Biochemist: The target is a MerR family transcriptional regulator from Desulfovibrionaceae: MDMEKRAEAQPPSSSKRLVIAQVIEMTGLEETTVLELISLEWVSPVTTGDGHYLFETRDLYRLNKLSRLCKDLDITPTGGSIIVDLLDRVEKLEARIEEMRKLI

The starting antibody Fv, numbered sequentially along each chain, is: VH: QVQLVQSGAEVKKPGASVKVSCKASGYNVTAFYIHWVRQAPGQGLEWMGRIGPKPSSTKYAPRLQDRVTMTRDTSTSTVYMELSSLRSEDTAVYYCARLYYKKPSYWGQGTTVTVSS VL: DVVMTQSPLSLPVTLGQPASISCKSSQSLLNEDGLTLLNWFQQRPGQSPRRLIYEASKRASGVPDRFSGSGSGTDFTLKISRVEAEDVGVYYCMQTVTDTSTFGQGTRLEIK

Here is the predicted structure of the unmutated complex.
């Protein structure tokens, strides 16, 4: 479901998501790469009816990790995206192990 | 280089359904929203809905939501708009369009649907 | 639904003179990210529409600089600094702040 918009009476938000141009500038990724990642549902920005993609800080963090891996390891965005997903999974499993250790 | 090419004109009777196609060339339609907009003869533009990358991102105009369905075939880069229970008021030119922030908007050539008995 | 009201509905203009079209919305078009989601479209006779303005004031790529948009909140204006013959057509504002976009009624621009 798209983001619910009932904003007429709401105060302006001081917390802003990033538009795709800012993401490209900040990550160094090409626009076509970011669009492909959206189509693969690797990132899921919020969208507006006039075609903005609005990225959250977590999306930017993941995209920066991808960009650094592609540069550092000289690999394709496809390879980098798999590595980022695996690192995220390892992080989650380590957190679960630590919580389980507290129950013992 | 980016084009939206729509299916040809249709003549329908009241109560029938029509399904208009909109094929994207020059890019993959999957990442983008495609809007459907219609225009009755001599009238203004009426937004019908949009179809997006995910099923939950598809939205319909409230006046039409009971009769309109939008679908996508990613293998052919084609979106479809189906309008059921046609009435004479549905006689219009139907457009598909892609909006992508600062980029030029791309519109199909329009599909004339005539509903008459 | 957000109601979009344009004025005037018919606008005869002399070639080379400025033109101004108003669009008012029933609610603010400012979203929580600071974007004002108001678009202007032009439809020339016999053609598909094209977008002129996004984010209330920004020209879409390829749009001549004689077109400008302004406004905020609920009140918006499209201006043409010097009307040319090719500008004949109908102009629409469109809000995209809500999930269900809406167009204004249209303003027909004609040359006197």
């Amino acid at each position: 479901m798209d983001m619910e918009k009932r904003a007429e009476a709401q105060p302006p938000s001081s917390s802003k998501r990033l538009v795709i141009a800012q993401v490209i500038e900040m990550t160094g990724l090409e626009e076509t790469t970011v669009l492909e990642l959206i189509s693969l549902e690797w990132v899921s920005p919020v969208t507006t009816g006039d075609g903005h993609y609005l990225f959250e800080t977590r999306d930017l963090y993941r995209l920066n990790k991808l960009s650094r891996l592609c540069k550092d390891l000289d690999i394709t965005p496809t390879g980098g995206s798999i590595i980022v997903d695996l690192l995220d999974r390892v992080e989650k499993l380590e957190a679960r192990i630590e919580e389980m250790r507290k129950l013992i | 280089q980016v084009q939206l090419v729509q299916s040809g004109a249709e003549v329908k009777k009241p109560g029938a359904s029509v399904k208009v196609s909109c094929k994207a060339s020059g890019y993959n339609v999957t990442a983008f929203y495609i809007h459907w907009v219609r225009q009755a003869p001599g009238q203004g533009l009426e937004w019908m809905g949009r179809i997006g990358p995910k099923p939950s991102s598809t939205k319909y105009a409230p006046r039409l939501q009971d009769r309109v369905t939008m679908t996508r075939d990613t293998s052919t880069s084609t979106v479809y708009m189906e309008l059921s229970s046609l009435r004479s008021e549905d006689t219009a030119v139907y457009y598909c369009a892609r909006l992508y922030y600062k980029k030029p908007s791309y519109w199909g050539q329009g599909t004339t649907v005539t509903v008459s008995s | 639904d957000v109601v979009m009201t344009q004025s005037p509905l018919s606008l005869p203009v002399t070639l080379g003179q400025p033109a101004s079209i108003s669009c008012k919305s029933s609610q603010s078009l400012l979203n929580e990210d600071g974007l004002t989601l108001l678009n202007w479209f032009q439809q020339r006779p016999g053609q598909s529409p094209r977008r002129l303005i996004y984010e209330a004031s920004k020209r879409a790529s390829g749009v001549p600089d004689r077109f400008s948009g302004s406004g905020s909140g609920t009140d918006f204006t499209l201006k043409i600094s010097r009307v040319e013959a090719e500008d004949v057509g109908v102009y629409y504002c469109m809000q995209t702040v809500t999930d269900t976009s809406t167009f204004g009624q249209g303003t027909r621009l004609e040359i006197k």

Structural biologist: Every structure and outcome here is predicted by computation rather than measured.

Biochemist: What does light-chain Q to N at position 27 do?

Structural biologist: Q27 has no stable contact with the target, and the predicted effect is neutral. The shorter amide finds no partner either, so the starting design stays.

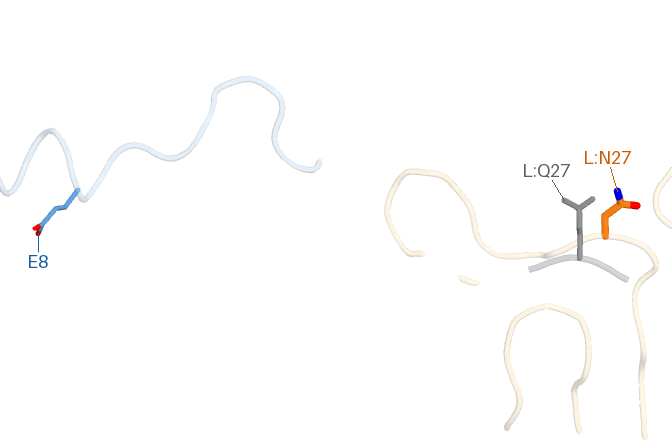
Light-chain Q to N at position 27, with the old side chain gray, the new one orange and target E8 blue. Here and below, any dashes link polar atoms that lie close in one sampled model; the description keeps to bonds found in a majority of the models.

Biochemist: And heavy-chain Y to N at position 101?

Structural biologist: Y101 rests against target I20 and H52, and its backbone hydrogen-bonds to that of D50. The variant is far inferior by the score and cannot be placed reliably. Asparagine probably cannot replace the ring's broad packing surface.

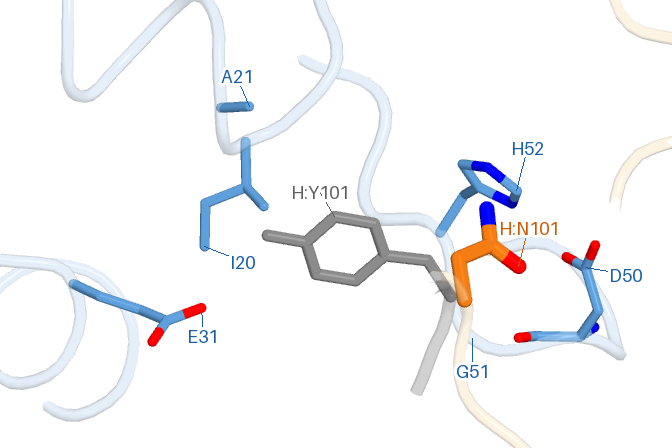
Heavy-chain Y to N at position 101, overlaid on the earlier pose beside target I20, D50 and H52.

Biochemist: What about heavy-chain L to W at position 99 with light-chain E to D at position 55?

Structural biologist: L99 touches target D50, while E55 lies against target H52 and hydrogen-bonds to it. The predicted effect is negative, with no dependable pose. Tryptophan may crowd the site, or aspartate may fall short.

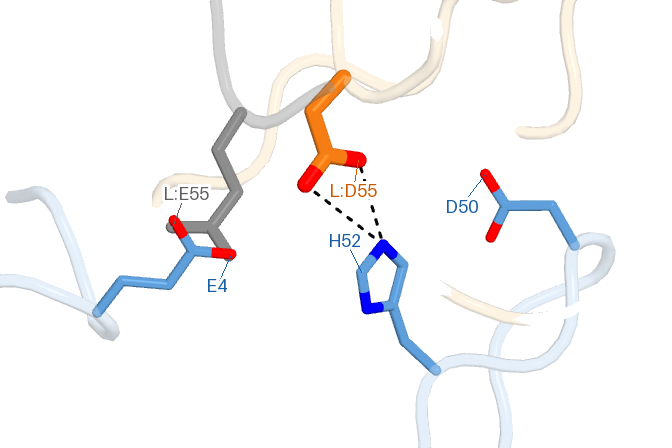
Light-chain E to D at position 55, with target D50 and H52.

Biochemist: How does heavy-chain K to S at position 54 fare?

Structural biologist: K54 leans on target E41. Serine is inferior by the score and leaves the binding arrangement uncertain, perhaps because it lacks lysine's reach.

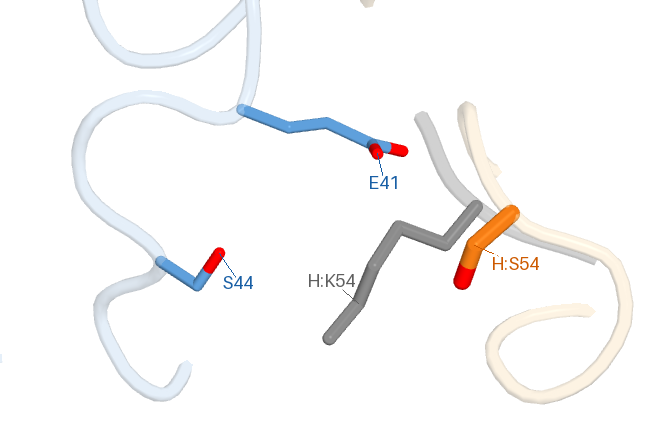
Heavy-chain K to S at position 54, overlaid on the earlier pose beside target E41 and S44.

Biochemist: And light-chain T to Q at position 96?

Structural biologist: T96 sits against the target loop at G49 and D50. The predicted effect is strongly negative, and no convincing complex emerges. A longer side chain may not fit so close to that loop.

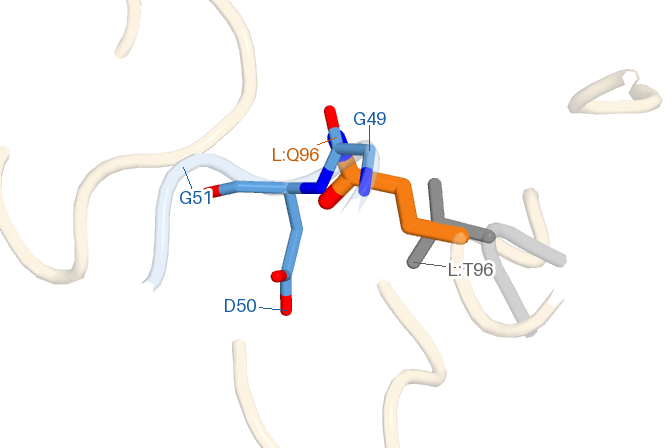
Light-chain T to Q at position 96, overlaid on the earlier pose beside target G49, D50 and G51.

Biochemist: What happens with heavy-chain Y to L at position 33?

Structural biologist: Y33 contacts target T47 and hydrogen-bonds to it. The swap is superior by the score and gives the best design so far. Leucine loses that bond but touches both T47 and G49, suggesting a better fit. Heavy-chain P53 also meets target I38, and heavy-chain K54 bonds to the backbone of target S44.

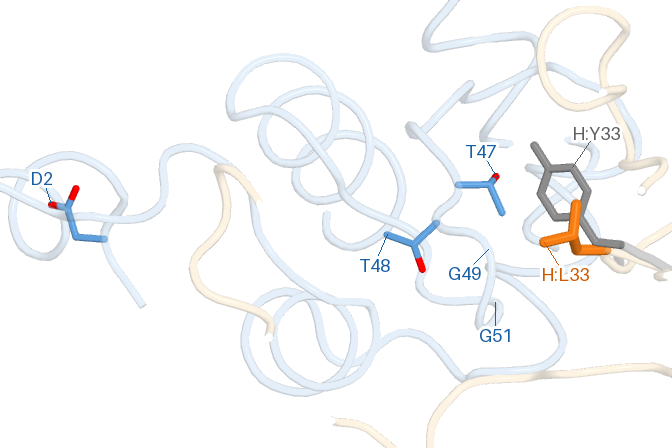
Heavy-chain Y to L at position 33, with target T47, T48 and G49.

Biochemist: On that design, what about light-chain L to S at position 35?

Structural biologist: L35 lies against target H52. With serine, the predicted effect is strongly negative and the pose is unresolved. A small polar group probably offers the histidine ring too little surface.

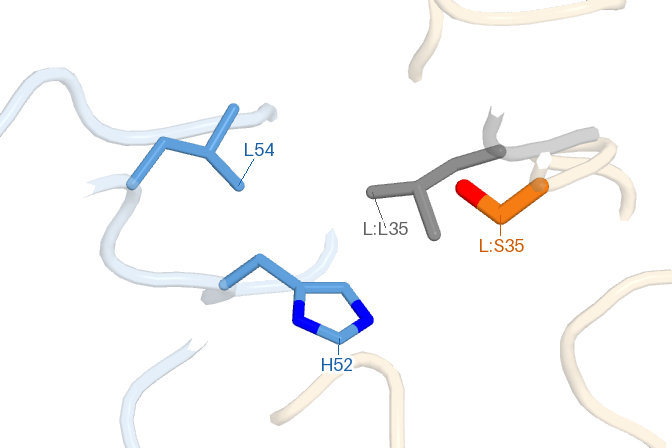
Light-chain L to S at position 35, overlaid on the earlier pose beside target H52 and L54.

Biochemist: This step pairs heavy-chain T to A at position 30 with heavy-chain S to D at position 57. What results?

Structural biologist: T30 has no lasting contact, and S57 only grazes target T47. The predicted effect is positive, so both swaps carry forward. A30 meets target S39, D57 hydrogen-bonds to T47, and heavy-chain A31 gains target L35, although the bond to target S44 goes. Closer packing against the helix or the new hydrogen bond could be responsible.

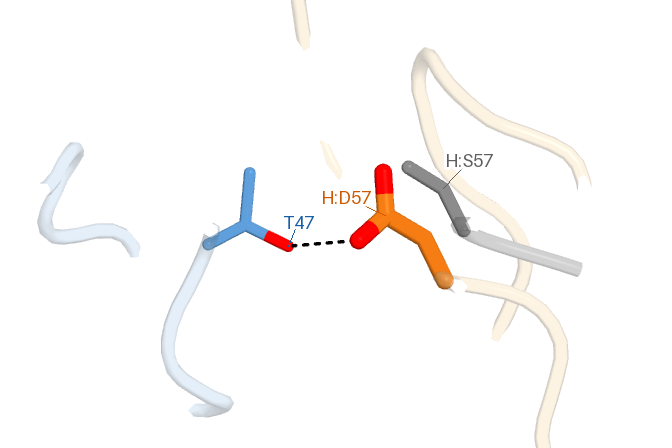
Heavy-chain S to D at position 57, with target T47.

Biochemist: And light-chain E to H at position 32?

Structural biologist: E32 forms a salt bridge with target R17. The variant is level by the score and is not kept. Histidine holds no steady contact, but light-chain D33 gains a bond to the R17 backbone, which may compensate.

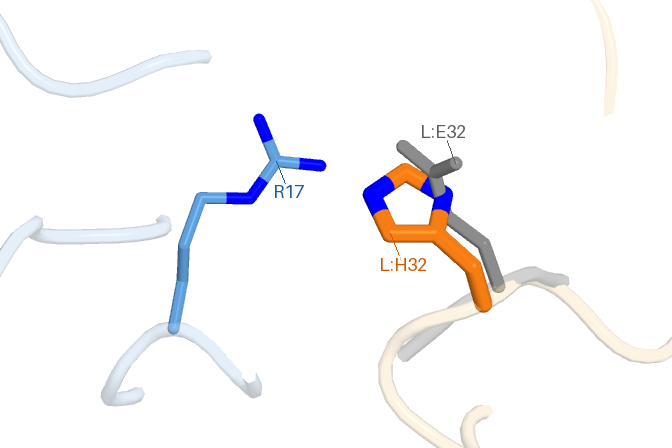
Light-chain E to H at position 32, with target R17.

Biochemist: What of heavy-chain F to I at position 32 with light-chain D to M at position 33?

Structural biologist: F32 touches target L35. D33 contacts target L54, hydrogen-bonds to S15 and pairs its charge with R17. The combination is far inferior by the score. Isoleucine only brushes target Y53, and methionine lies against R17 without a salt bridge. Either loss could matter.

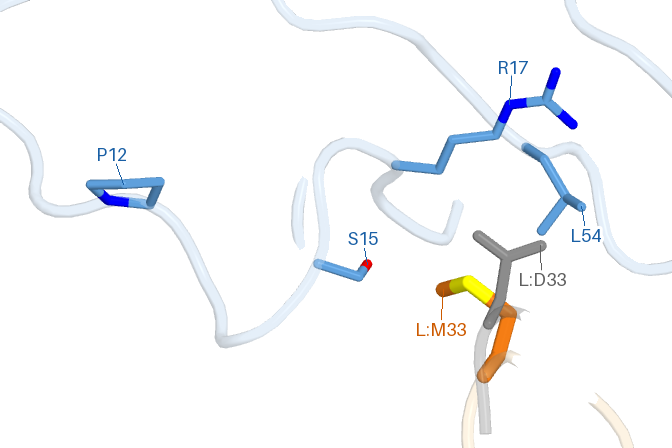
Light-chain D to M at position 33, with target S15, R17 and L54.

Biochemist: How about two heavy-chain swaps, K to Q at position 54 and L to T at position 99?

Structural biologist: K54 now skims target S44, P45 and V46, while L99 touches target D50. The predicted effect is negative, even though glutamine hydrogen-bonds to S44 and threonine still meets D50. The cost may lie elsewhere: heavy-chain A31 loses target L35, and light-chain R51 loses a bond to the D50 backbone.

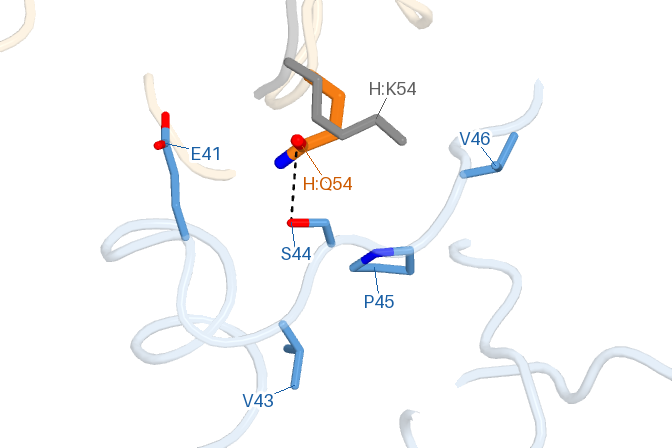
Heavy-chain K to Q at position 54, with target S44, P45 and V46.

Biochemist: And heavy-chain D to P at position 57 with light-chain N to D at position 39?

Structural biologist: D57 hydrogen-bonds to target T47, and N39 just reaches target D50. This pair is inferior by the score. Proline gives up the bond, though heavy-chain S56 picks up T47, and the new aspartate sits close to the negative D50. Repulsion is plausible, but this step does not isolate it.

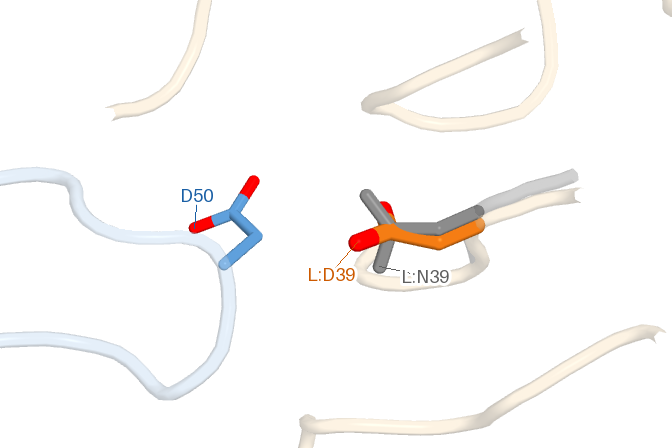
Light-chain N to D at position 39, with target D50.

Biochemist: What comes of heavy-chain V to I at position 29 plus heavy-chain F to P at position 32?

Structural biologist: V29 has no regular target partner, and F32 rests on target L35. The predicted effect is negative. Isoleucine adds no contact and proline merely grazes target Y53, so losing the aromatic ring is a likely, though unproven, cause.

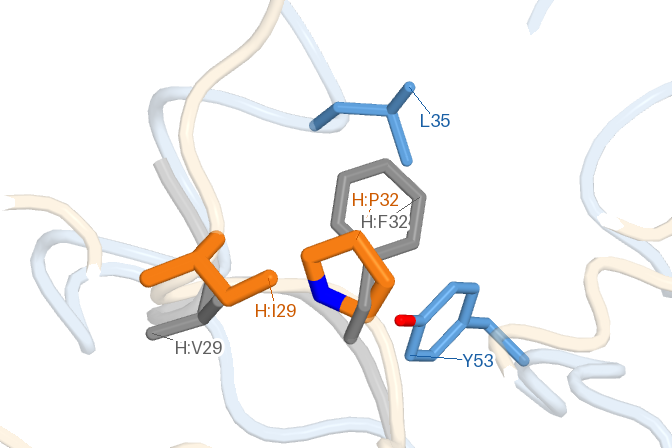
Heavy-chain F to P at position 32 and V to I at position 29, with target L35 and Y53.

Biochemist: And in the light chain, D to I at position 33 with E to Y at position 55?

Structural biologist: D33 engages target S15, R17 and L54, while E55 hydrogen-bonds to target H52. By the score the variant is far inferior, and it has no trustworthy pose. Removing both carboxylates probably costs their polar interactions.

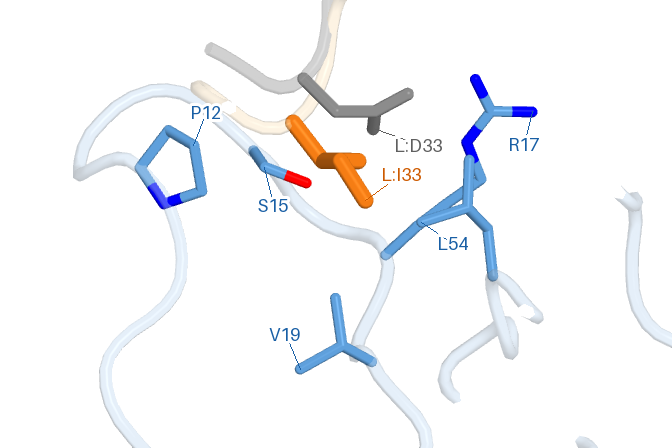
Light-chain D to I at position 33, overlaid on the earlier pose beside target S15, R17 and L54.

Biochemist: What about heavy-chain K to N at position 54 with light-chain T to K at position 96?

Structural biologist: K54 lightly touches target S44 through V46, and T96 meets target G49 and D50. The predicted effect is strongly negative. The antibody docks differently, with asparagine at target L29, E30 and T33, and lysine at target D72 and D74. Like glutamine earlier, lysine at 96 may be too long for the original site.

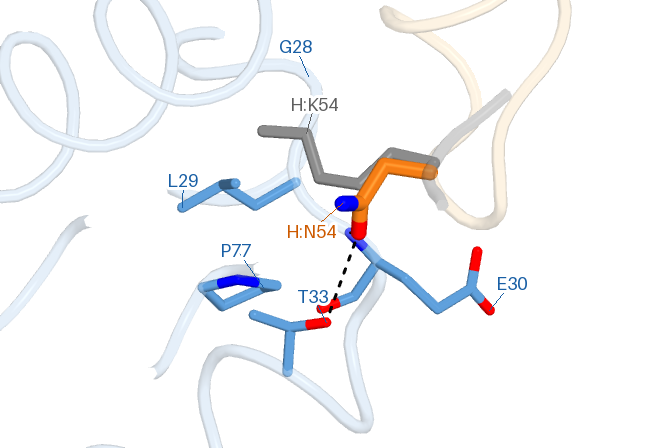
Heavy-chain K to N at position 54, with the old binder overlaid on the new pose beside target L29, E30 and T33.

Biochemist: And heavy-chain Y to S at position 100 with light-chain G to I at position 34?

Structural biologist: Y100 nestles against target E31, L35 and Y53 and hydrogen-bonds to E31; G34 has no firm contact. The result is far inferior by the score. The pose shifts, serine scarcely reaches target D50, and isoleucine meets target V19. Despite some new contacts, heavy-chain A30 and A31 lose their hold, suggesting that the tyrosine helps seat the antibody, though replacing glycine could also contribute.

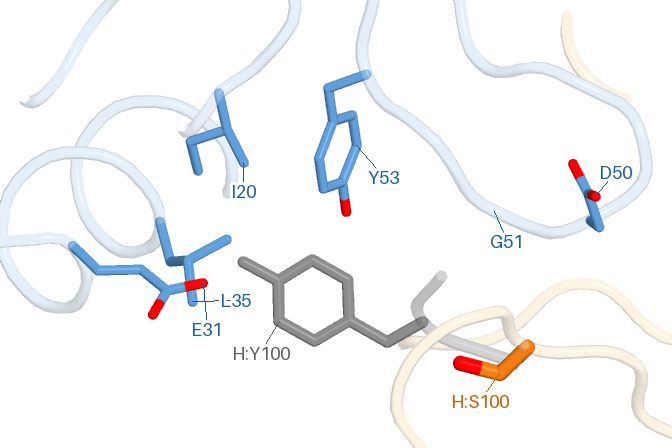
Heavy-chain Y to S at position 100, with target E31, L35, D50 and Y53.

Biochemist: How do heavy-chain V to F at position 29 and light-chain A to I at position 60 fare?

Structural biologist: Neither original residue has a stable target contact. The pair is superior by the score and joins the best design so far. Neither replacement engages the target, so direct contacts do not explain this. The effect may be indirect: light-chain D33 bonds to the backbone of target R17 and light-chain L35 gains target V19, while contacts with target I38 and L54 are lost.

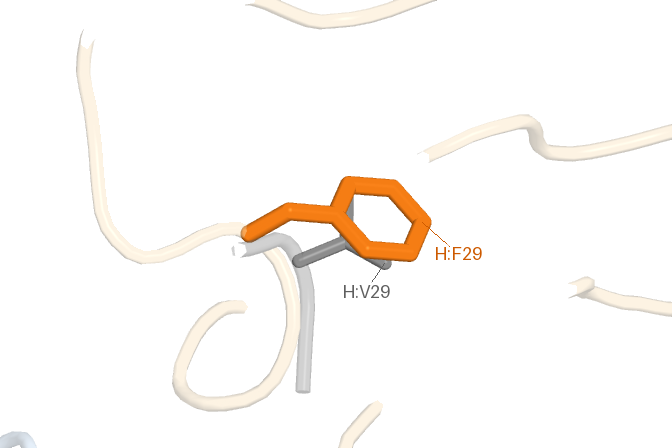
Heavy-chain V to F at position 29, with no target residue near enough to draw.

Biochemist: And heavy-chain K to F at position 54?

Structural biologist: Here K54 hydrogen-bonds to the backbone of target P45. The predicted effect is neutral, so lysine stays. Phenylalanine spreads over target I38, E41, S44 and P45, apparently trading a hydrogen bond for packing of similar value.

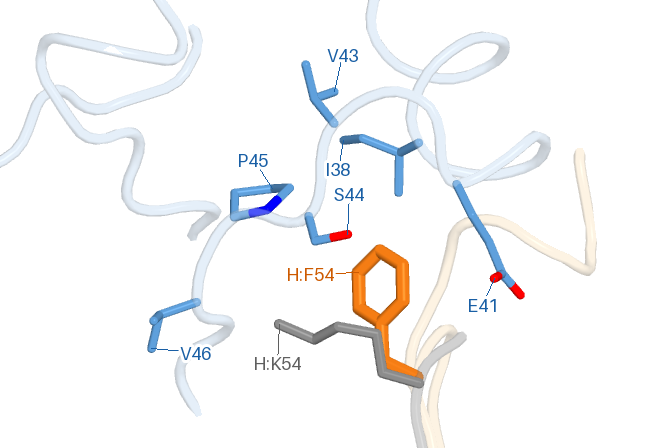
Heavy-chain K to F at position 54, with target I38, E41, S44 and P45.

Biochemist: Which design is best overall?

Structural biologist: The one with heavy-chain F29, A30, L33 and D57 and light-chain I60. It is far superior to the start by the score, and its interface is confidently predicted: VH: QVQLVQSGAEVKKPGASVKVSCKASGYNFAAFLIHWVRQAPGQGLEWMGRIGPKPSDTKYAPRLQDRVTMTRDTSTSTVYMELSSLRSEDTAVYYCARLYYKKPSYWGQGTTVTVSS VL: DVVMTQSPLSLPVTLGQPASISCKSSQSLLNEDGLTLLNWFQQRPGQSPRRLIYEASKRISGVPDRFSGSGSGTDFTLKISRVEAEDVGVYYCMQTVTDTSTFGQGTRLEIK

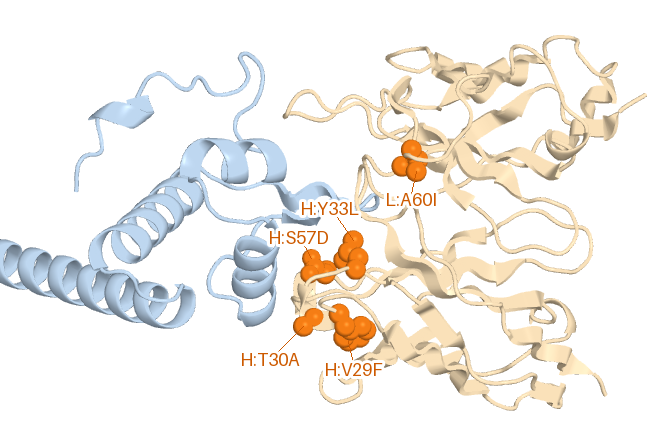
The whole final complex, with the target pale blue, the binder pale orange and side chains that differ from the start as orange spheres.

Biochemist: So what does this target want from a binder?

Structural biologist: The predictions favor heavy-chain aromatics at three places: F32 on target L35, Y100 on target E31 and Y53, and Y101 on target I20 and H52. Around target T47 to D50, they favor moderately sized side chains, namely heavy-chain L33, H35 and L99 and light-chain L37 and T96. Target R17 suits the acidic light-chain D33, while target H52 suits a hydrophobic light-chain L35 and a hydrogen-bonding light-chain E55. Several of these preferences rest on paired swaps or on contacts alone.

There is latitude at light-chain 32, and heavy-chain 54 accepts lysine or phenylalanine. The predictions argue against small polar replacements at heavy-chain 54 or 101 or light-chain 35, against long side chains at light-chain 96 and, more tentatively, against adding negative charge beside target D50.